Mutating a minibinder against demethylmenaquinone methyltransferase

The target was demethylmenaquinone methyltransferase from Chloroflexota.

Target sequence: MSYLTGKERVQYIRTMFTRIARRYNLLNRLMTFGQDVRWRREAIRHLEIKPQSVVIDLGSGTGDIALEIIRKHPEVLVAAIDFTPEMIYVGKNRPGGDTMNWLITDAQYLPFANESVTSVISGFLLRNVPDIDRILAEHHRVLVMGGRAVSLDTTPPRNNMLRPILEFYLHWVIPFLGKLVAGEGEAYAYLSHSTEGFLSAETLAERFRQAGFTGVKFVRRMLGLVGIHWGEKKHHQITKTPS

Starting binder sequence: MSEYFNKLPEEDRKEFIQALARAVARYVVQNKGTESVEEVVEKYKGGIIRLIGEDHWDLFMKALKEELKKY

The two are predicted to dock like this:
């Protein structure tokens, strides 16, 4: 830790995470030409939010998805869940952050009863968890019948004609821009490598089905580097799987 | 019974309930003249009880009343 103690240490750590979070948000906007905001909005639409919805934003970080939900649906109860207290501190101090229900807890063991929430969404969480099947089982457990789960995450480049271009972008352009803008070239190089190591969109969809979700669908964005997946808890098989 | 929520430390449960109360209070104030406090509370009661358990309802209502005094 630092040489600071007590209240001074807490404030120093919080200031540092605030600076880091702002730099990452700025860089993500630049790298994606603002499309990350658009993808979050698209993912939120797949929740099919209703006035009485109860939404969990899992791995919320500083609350980008939760804040967008409240902005568009101010009547909805949203719980923003992250294991990292410092990220929640930063999120609480953002405009509108004091209107969210923040909770520090482990996504593997949600503190909610079976069938207690209508919607679960995560953004850029699943690629970083040690046991994705455990996390998806908790998604399914807490959802009411007819509830929806949505995931927005990175996908590895597909093995097609675009792969060399995408690999050049991932391994050279993204780290270079990270270094120039935020001094974080190594962090963004890690992001590129973790993207290549994560499940394909098809495999992640299968993991959703194995967790019990029905009508599982996905779309690819950013030339296949981003995927949005959604599924429904056992409401009725006929409505979500086209023949 | 909210076996899962009740496993949280008491301080964490209180903080979460206070956060819920703040969110509901803000919604009430933003919609003053359109919906009464009673109408808003009745609209969300089922969802709140599913989330925190019926045994925490009185604590939530107490926190909501305190939050509304700030406006």
């Amino acid at each position: 830790m630092s040489y600071l103690t007590g209240k001074e240490r807490v404030q120093y750590i919080r200031t540092m995470f605030t600076r880091i979070a702002r730099r990452y948000n700025l860089l993500n906007r630049l790298m994606t030409f603002g499309q990350d905001v658009r993808w979050r909005r698209e993912a939120i639409r797949h929740l099919e939010i209703k006035p009485q919805s109860v939404v969990i934003d899992l791995g919320s970080g500083t609350g980008d998805i939760a804040l967008e939900i409240i902005r568009k649906h101010p009547e909805v109860l949203v719980a923003a869940i992250d294991f990292t207290p410092e990220m929640i501190y930063v999120g609480k101090n953002r405009p509108g952050g004091d209107t969210m229900n923040w909770l520090i807890t482990d996504a593997q063991y949600l503190p909610f009863a079976n069938e207690s929430v209508t919607s679960v969404i995560s953004g850029f969480l699943l690629r970083n968890v040690p046991d994705i099947d455990r996390i998806l089982a908790e998604h399914h457990r807490v959802l009411v019948m007819g509830g929806r789960a949505v995931s927005l995450d990175t996908t590895p480049p597909r093995n097609n004609m675009l792969r060399p271009i995408l690999e050049f972008y991932l391994h050279w352009v993204i780290p270079f821009l990270g270094k120039l803008v935020a001094g974080e070239g190594e962090a963004y190089a890690y992001l590129s490598h973790s993207t290549e190591g994560f499940l394909s969109a098809e495999t992640l969809a299968e993991r959703f089905r194995q967790a019990g979700f029905t009508g599982v669908k996905f779309v690819r964005r950013m030339l296949g580097l981003v995927g949005i997946h959604w599924g429904e808890k056992k409401h009725h098989q006929i409505t979500k799987t086209p023949s | 019974m909210s076996e899962y929520f009740n496993k949280l430390p008491e301080e964490d449960r209180k903080e979460f309930i206070q956060a819920l109360a703040r969110a509901v209070a803000r919604y009430v104030v933003q919609n003053k003249g359109t919906e009464s406090v009673e109408e808003v509370v009745e609209k969300y009661k089922g969802g709140i009880i599913r989330l925190i358990g019926e045994d925490h309802w009185d604590l939530f209502m107490k926190a909501l009343k305190e939050e509304l005094k700030k406006y």

Every structure and every change in binding was predicted computationally, and none was measured.

The first variant combined E15D and F16L in the binder's second helix. Glu15 had formed a salt bridge with target Lys92, and Phe16 had nestled against target Ala79, Asn101, Leu103 and Phe112. Predicted binding was worse than that of the starting design, which remained the running best. The variant could not be placed reliably on the target, so shorter reach at position 15 and a missing ring at 16 were only possible explanations.

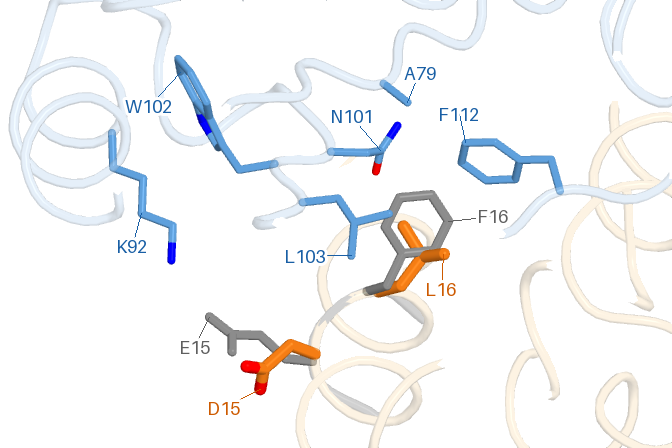
E15D and F16L are laid onto the earlier pose, with old side chains gray, new ones orange, and target residues, including Lys92, Leu103 and Phe112, blue. Here and below, any dashes link polar atoms that lie close in one sampled model; the text counts only contacts that most of the models share.

Next came A19G and Q30R, in the same helix. Ala19 had rested against target Asn101, while Gln30 had no lasting partner. This variant was predicted to be a far stronger binder and became the running best. Gly19 only grazed Asn101, and Arg30 brushed target Pro74, contacts too light to explain so large a gain. Glycine may have relieved crowding, or arginine may have suited the nearby acidic target Glu75, but neither mutation was tried alone.

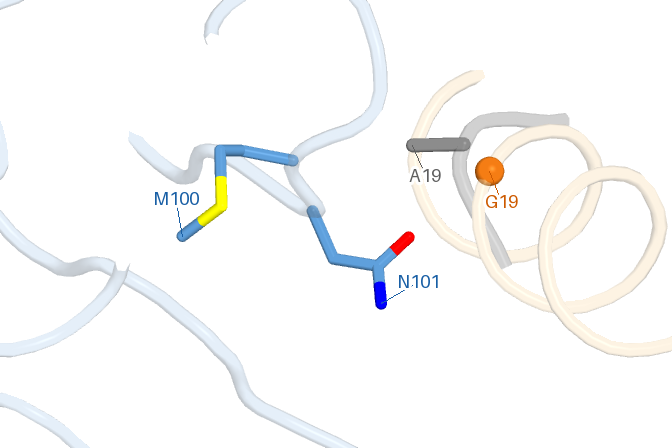
A19G is shown beside target Met100 and Asn101.

R26H and R50N replaced two binder arginines, which had leaned on target Thr99 from the second helix and target Ser116 from the third, respectively. The prediction was no real gain or loss, and the running best stood. His26 and Asn50 kept those same partners, suggesting that neither contact required a long, positively charged side chain.

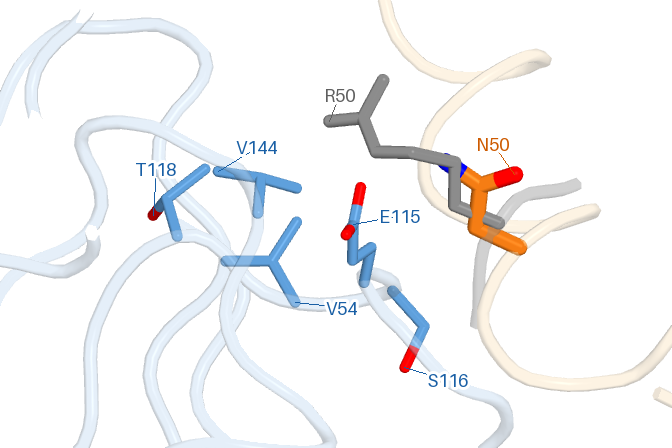
R50N is shown with target Val54, Glu115 and Ser116.

Y4L and F5Y altered the binder's first helix. Tyr4 had lain against target Pro111, Phe112, Ala113 and Arg141 and hydrogen-bonded to target Asn114, while Phe5 had shared a backbone hydrogen bond with Pro111. The computed verdict was strongly detrimental, and both mutations were dropped. Leu4 reached only target Tyr109 and Pro111, and Tyr5 touched Pro111 without the backbone bond. Leucine probably could not cover this loop as a flat ring did, although the added hydroxyl at position 5 may also have hurt.

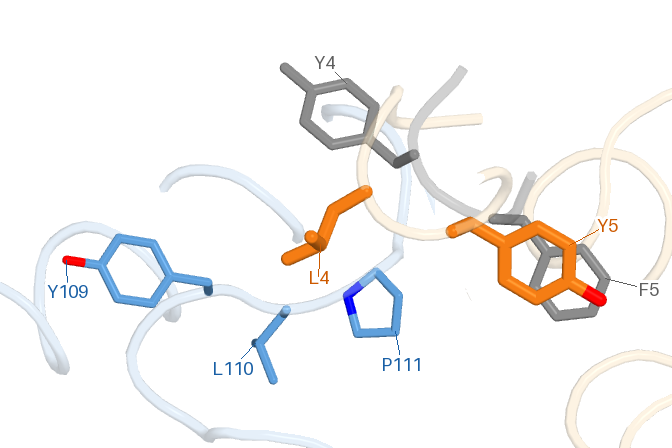
Y4L and F5Y are shown near target Tyr109, Leu110 and Pro111, with the old binder laid onto the new pose.

M1S changed the binder's first residue, whose side chain had contacted target Ala113. It was a predicted gain for binding and joined the running best. Ser1 hardly reached Ala113, so the contacts did not explain the improvement. A small polar residue may simply have suited the chain's end better than a flexible, hydrophobic one.

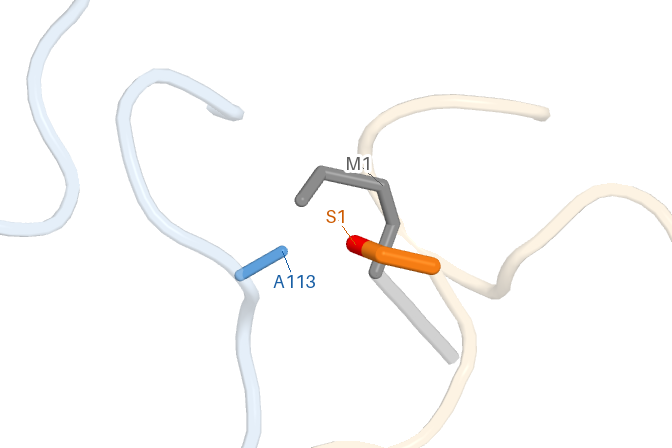
M1S is shown next to target Ala113.

A23Q and Y27K lay a turn apart on the binder's second helix. Ala23 had just reached target Leu77, and Tyr27 had rested on target Glu75. The modelled result was a gain over the running best, and both were carried forward. Gln23 pressed against Leu77 and hydrogen-bonded to the backbone of target Val78 and Thr99. Lys27 bonded to the backbone of target Pro74 and Val76 while lying along Glu75 and Val76.

Elsewhere, binder Leu20 loosened its hold on target Leu77 and lost its backbone hydrogen bond to target Asn101, while binder Phe16 gained one. Binder Arg26 formed a salt bridge with target Asp98, and binder Tyr44 met target Gln52. The long polar side chains plausibly helped by satisfying exposed target backbone, though the credit could not be divided.

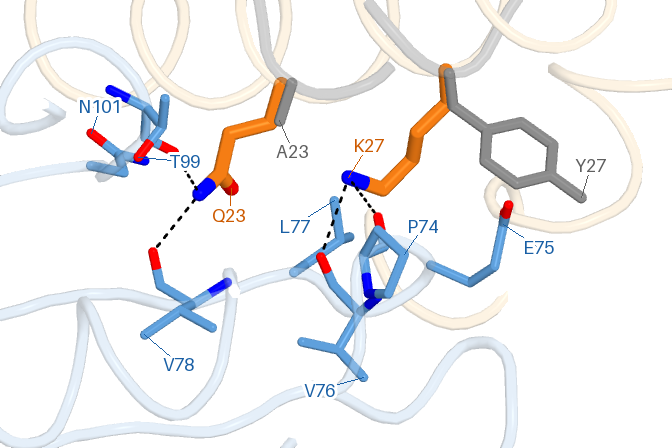
A23Q and Y27K are shown with target Pro74 through Val78 and Thr99.

Q23E put a negative charge where the binder's glutamine had met target Leu77, Val78 and Thr99. Predicted binding was on par with that of the running best, so Gln23 stayed. Glu23 kept the Leu77 contact and the Val78 backbone bond and added contact with target Met100. The Thr99 bond disappeared, as did binder Lys27's packing against target Val76. Length and hydrogen bonding seemed to matter more here than charge.

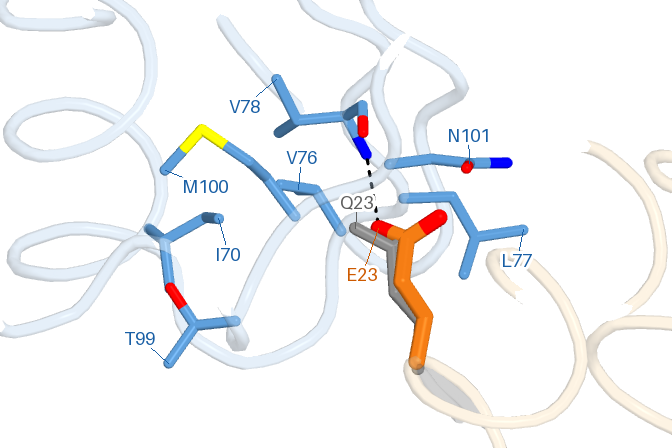
Q23E is shown among target Leu77, Val78, Thr99 and Met100.

G19Y placed a large ring where the binder's glycine had skimmed target Asn101. The variant was a weaker predicted binder than the running best and was set aside. Tyr19 contacted target Lys92, Asn101 and Trp102, and binder Leu20 regained target Leu77. However, binder Gln23 lost its bond to target Thr99, and binder Ile48 lost contact with Leu77. Bulk here probably disturbed the surrounding fit, illustrating how new contacts can cost more than they provide.

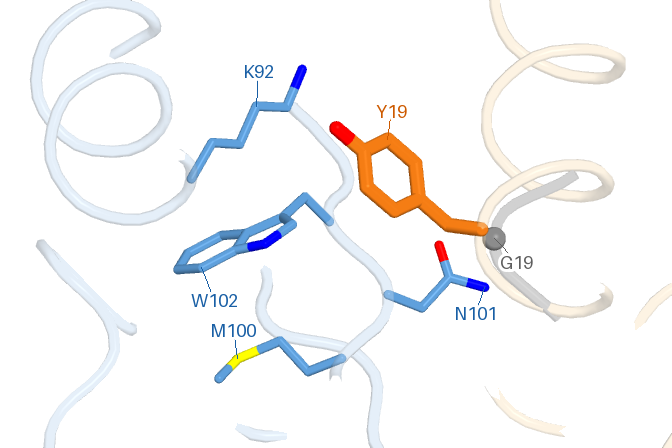
G19Y is shown with target Lys92, Asn101 and Trp102.

F16D replaced the binder residue that had sat among target Ala79, Asn101, Leu103 and Phe112 and made a backbone hydrogen bond to Asn101. Predicted to bind far worse, it was dropped. No dependable pose emerged, leaving its contacts unknown. A short, charged aspartate would be expected to leave this largely hydrophobic patch unfilled and to be costly to remove from water.

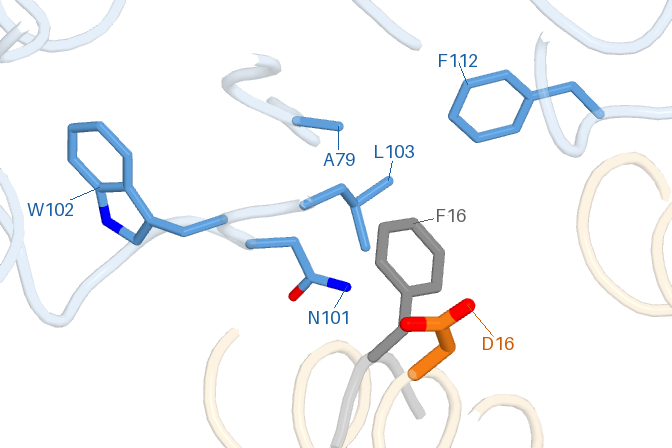
F16D is shown with target Ala79, Asn101, Leu103 and Phe112.

Y4W was then paired with R26H. Binder Tyr4 had covered target Pro111 through Asn114 and Arg141, while binder Arg26 had engaged target Asp98 and Thr99. The computed effect was inconsequential, and neither mutation was kept. Trp4 retained Phe112, Ala113 and Arg141 but lacked the Asn114 hydrogen bond. His26 only brushed its partners, without the salt bridge, while binder Arg22 gained a bond to the backbone of Asp98. Another aromatic ring apparently served at position 4, and the salt bridge was either dispensable or compensated.

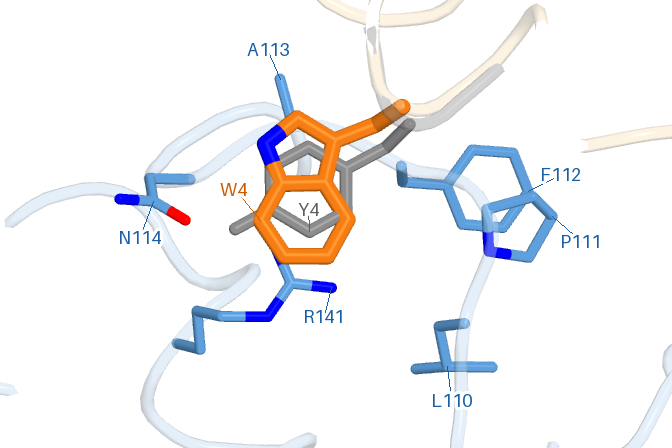
Y4W is shown beside target Pro111 through Asn114 and Arg141.

L20V and R30E returned to the binder's second helix, where Leu20 had lightly touched target Leu77 and Asn101, and Arg30 had lain against target Pro74. The pair was a predicted loss for binding and was discarded. Val20 made the same faint contacts, but Glu30 found no stable partner. Binder Lys27 lost target Val76, and binder Ile48 lost Leu77. Glutamate may have been repelled by target Glu75, or valine, a poorer helix former than leucine, may have unsettled the helix.

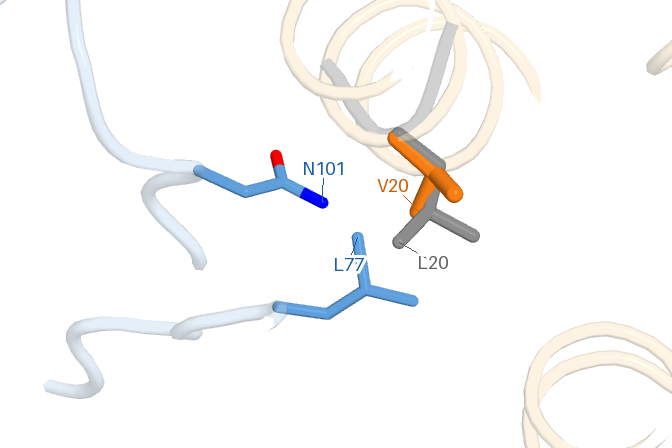
L20V is shown near target Leu77 and Asn101.

Y4F removed the hydroxyl from binder Tyr4, which had hydrogen-bonded to target Asn114, and E15D shortened the salt-bridge partner of target Lys92. The modelled result was parity with the running best, which was left unchanged. Phe4 kept the ring's packing without the hydrogen bond. Asp15 lost the bridge and grazed target Asn101, while binder Arg22 bonded to the backbone of target Asp98 and Met100. Neither lost interaction appeared essential, which pointed to F16L as the likelier cause of the first variant's decline.

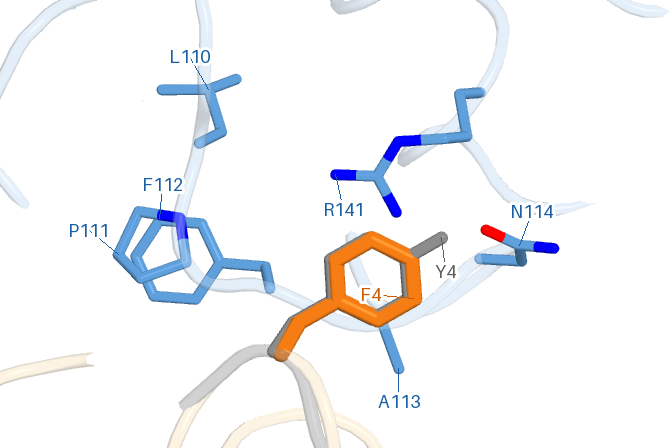
Y4F is shown with target Pro111 through Asn114 and Arg141.

Q23F came with K43N in the binder's third helix. Gln23 had touched target Leu77 and bonded to the backbone of target Val78 and Thr99, and Lys43 had contacted target Gln52. Predicted binding was worse than that of the running best, so neither was adopted. Phe23 kept only Leu77, and Asn43 had no lasting contact. Binder Lys27 lost part of its grip, and the backbone bond to target Asn101 passed from binder Phe16 to Leu20. Binder Arg50 gained a bond to target Ser116. Phenylalanine's inability to replace glutamine's hydrogen bonds was a plausible cause, though K43N may have contributed.

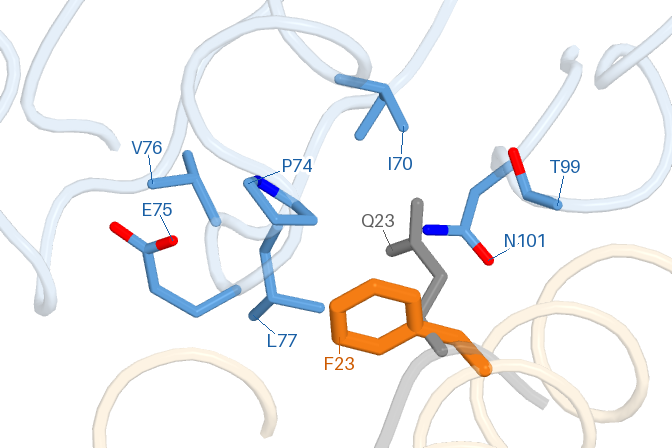
Q23F is shown among target Pro74 through Leu77 and Thr99.

F16S and R30Y changed binder Phe16, seated against target Ala79, Asn101, Leu103 and Phe112, and binder Arg30, beside target Pro74. The variant was predicted to be a far weaker binder and was dropped. Ser16 retained only Leu103, and Tyr30 had no consistent partner. Binder Leu8, Lys27 and Tyr44 also lost contacts. Removing the Phe16 ring was the likelier cause, given F16D, but the effect of R30Y was not separated.

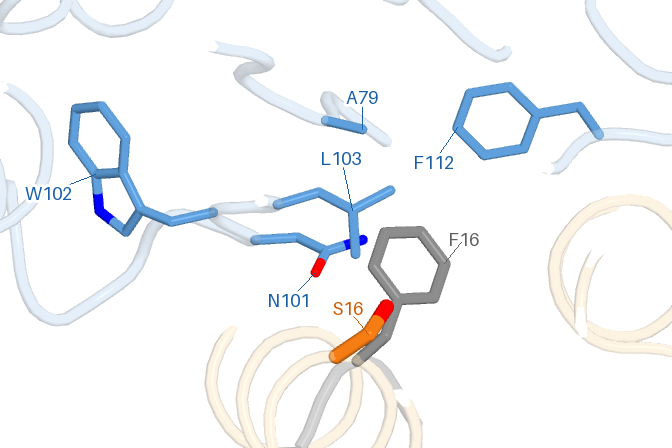
F16S is shown beside target Ala79, Asn101, Leu103 and Phe112.

K7N changed a lysine in the binder's first helix that had made no persistent contact with the target. It was binding-neutral in the prediction and was not carried forward. Asn7 also stayed clear of the target, presumably explaining the indifference.

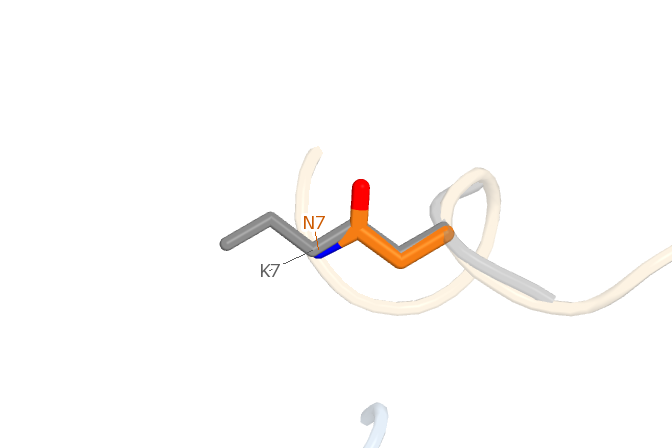
K7N is shown, with no target residue near enough to be drawn.

The overall best design carried M1S, A19G, A23Q, Y27K and Q30R, and was predicted to bind far better than the start, with a confidently modelled interface.

Final binder sequence: SSEYFNKLPEEDRKEFIQGLARQVARKVVRNKGTESVEEVVEKYKGGIIRLIGEDHWDLFMKALKEELKKY

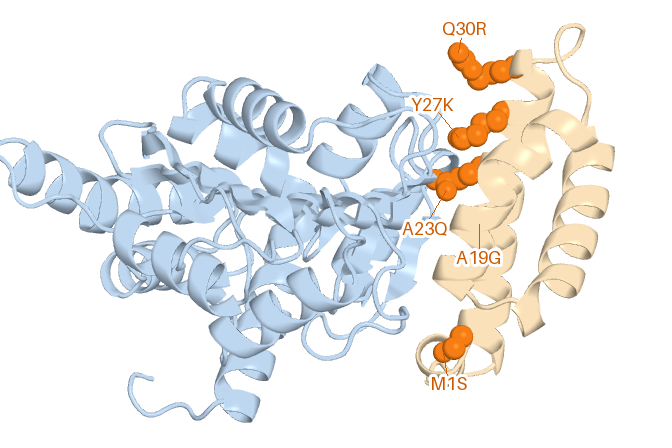
The final complex is shown with the target pale blue, the binder pale orange, and side chains that differ from the start as orange spheres.

The predictions favored two aromatic anchors on the binder: Phe16 on the target patch formed by Ala79, Leu103 and Phe112, and tyrosine, phenylalanine or tryptophan at position 4 against the target loop around Ala113. They also favored long polar side chains that reached target backbone, with glutamine or glutamate at binder position 23 alongside lysine at 27. Glycine at 19 together with arginine at 30 was preferred, as was serine at 1. Binder positions 7, 15, 26 and 50 tolerated substitution, even where a salt bridge was lost.

The clearest things to avoid were a small or charged residue at binder position 16 and bulk at 19. On the weaker evidence of paired mutations, the predictions also disfavored losing the ring at 4, placing a hydrophobic ring at 23, and replacing Arg30 with an acid.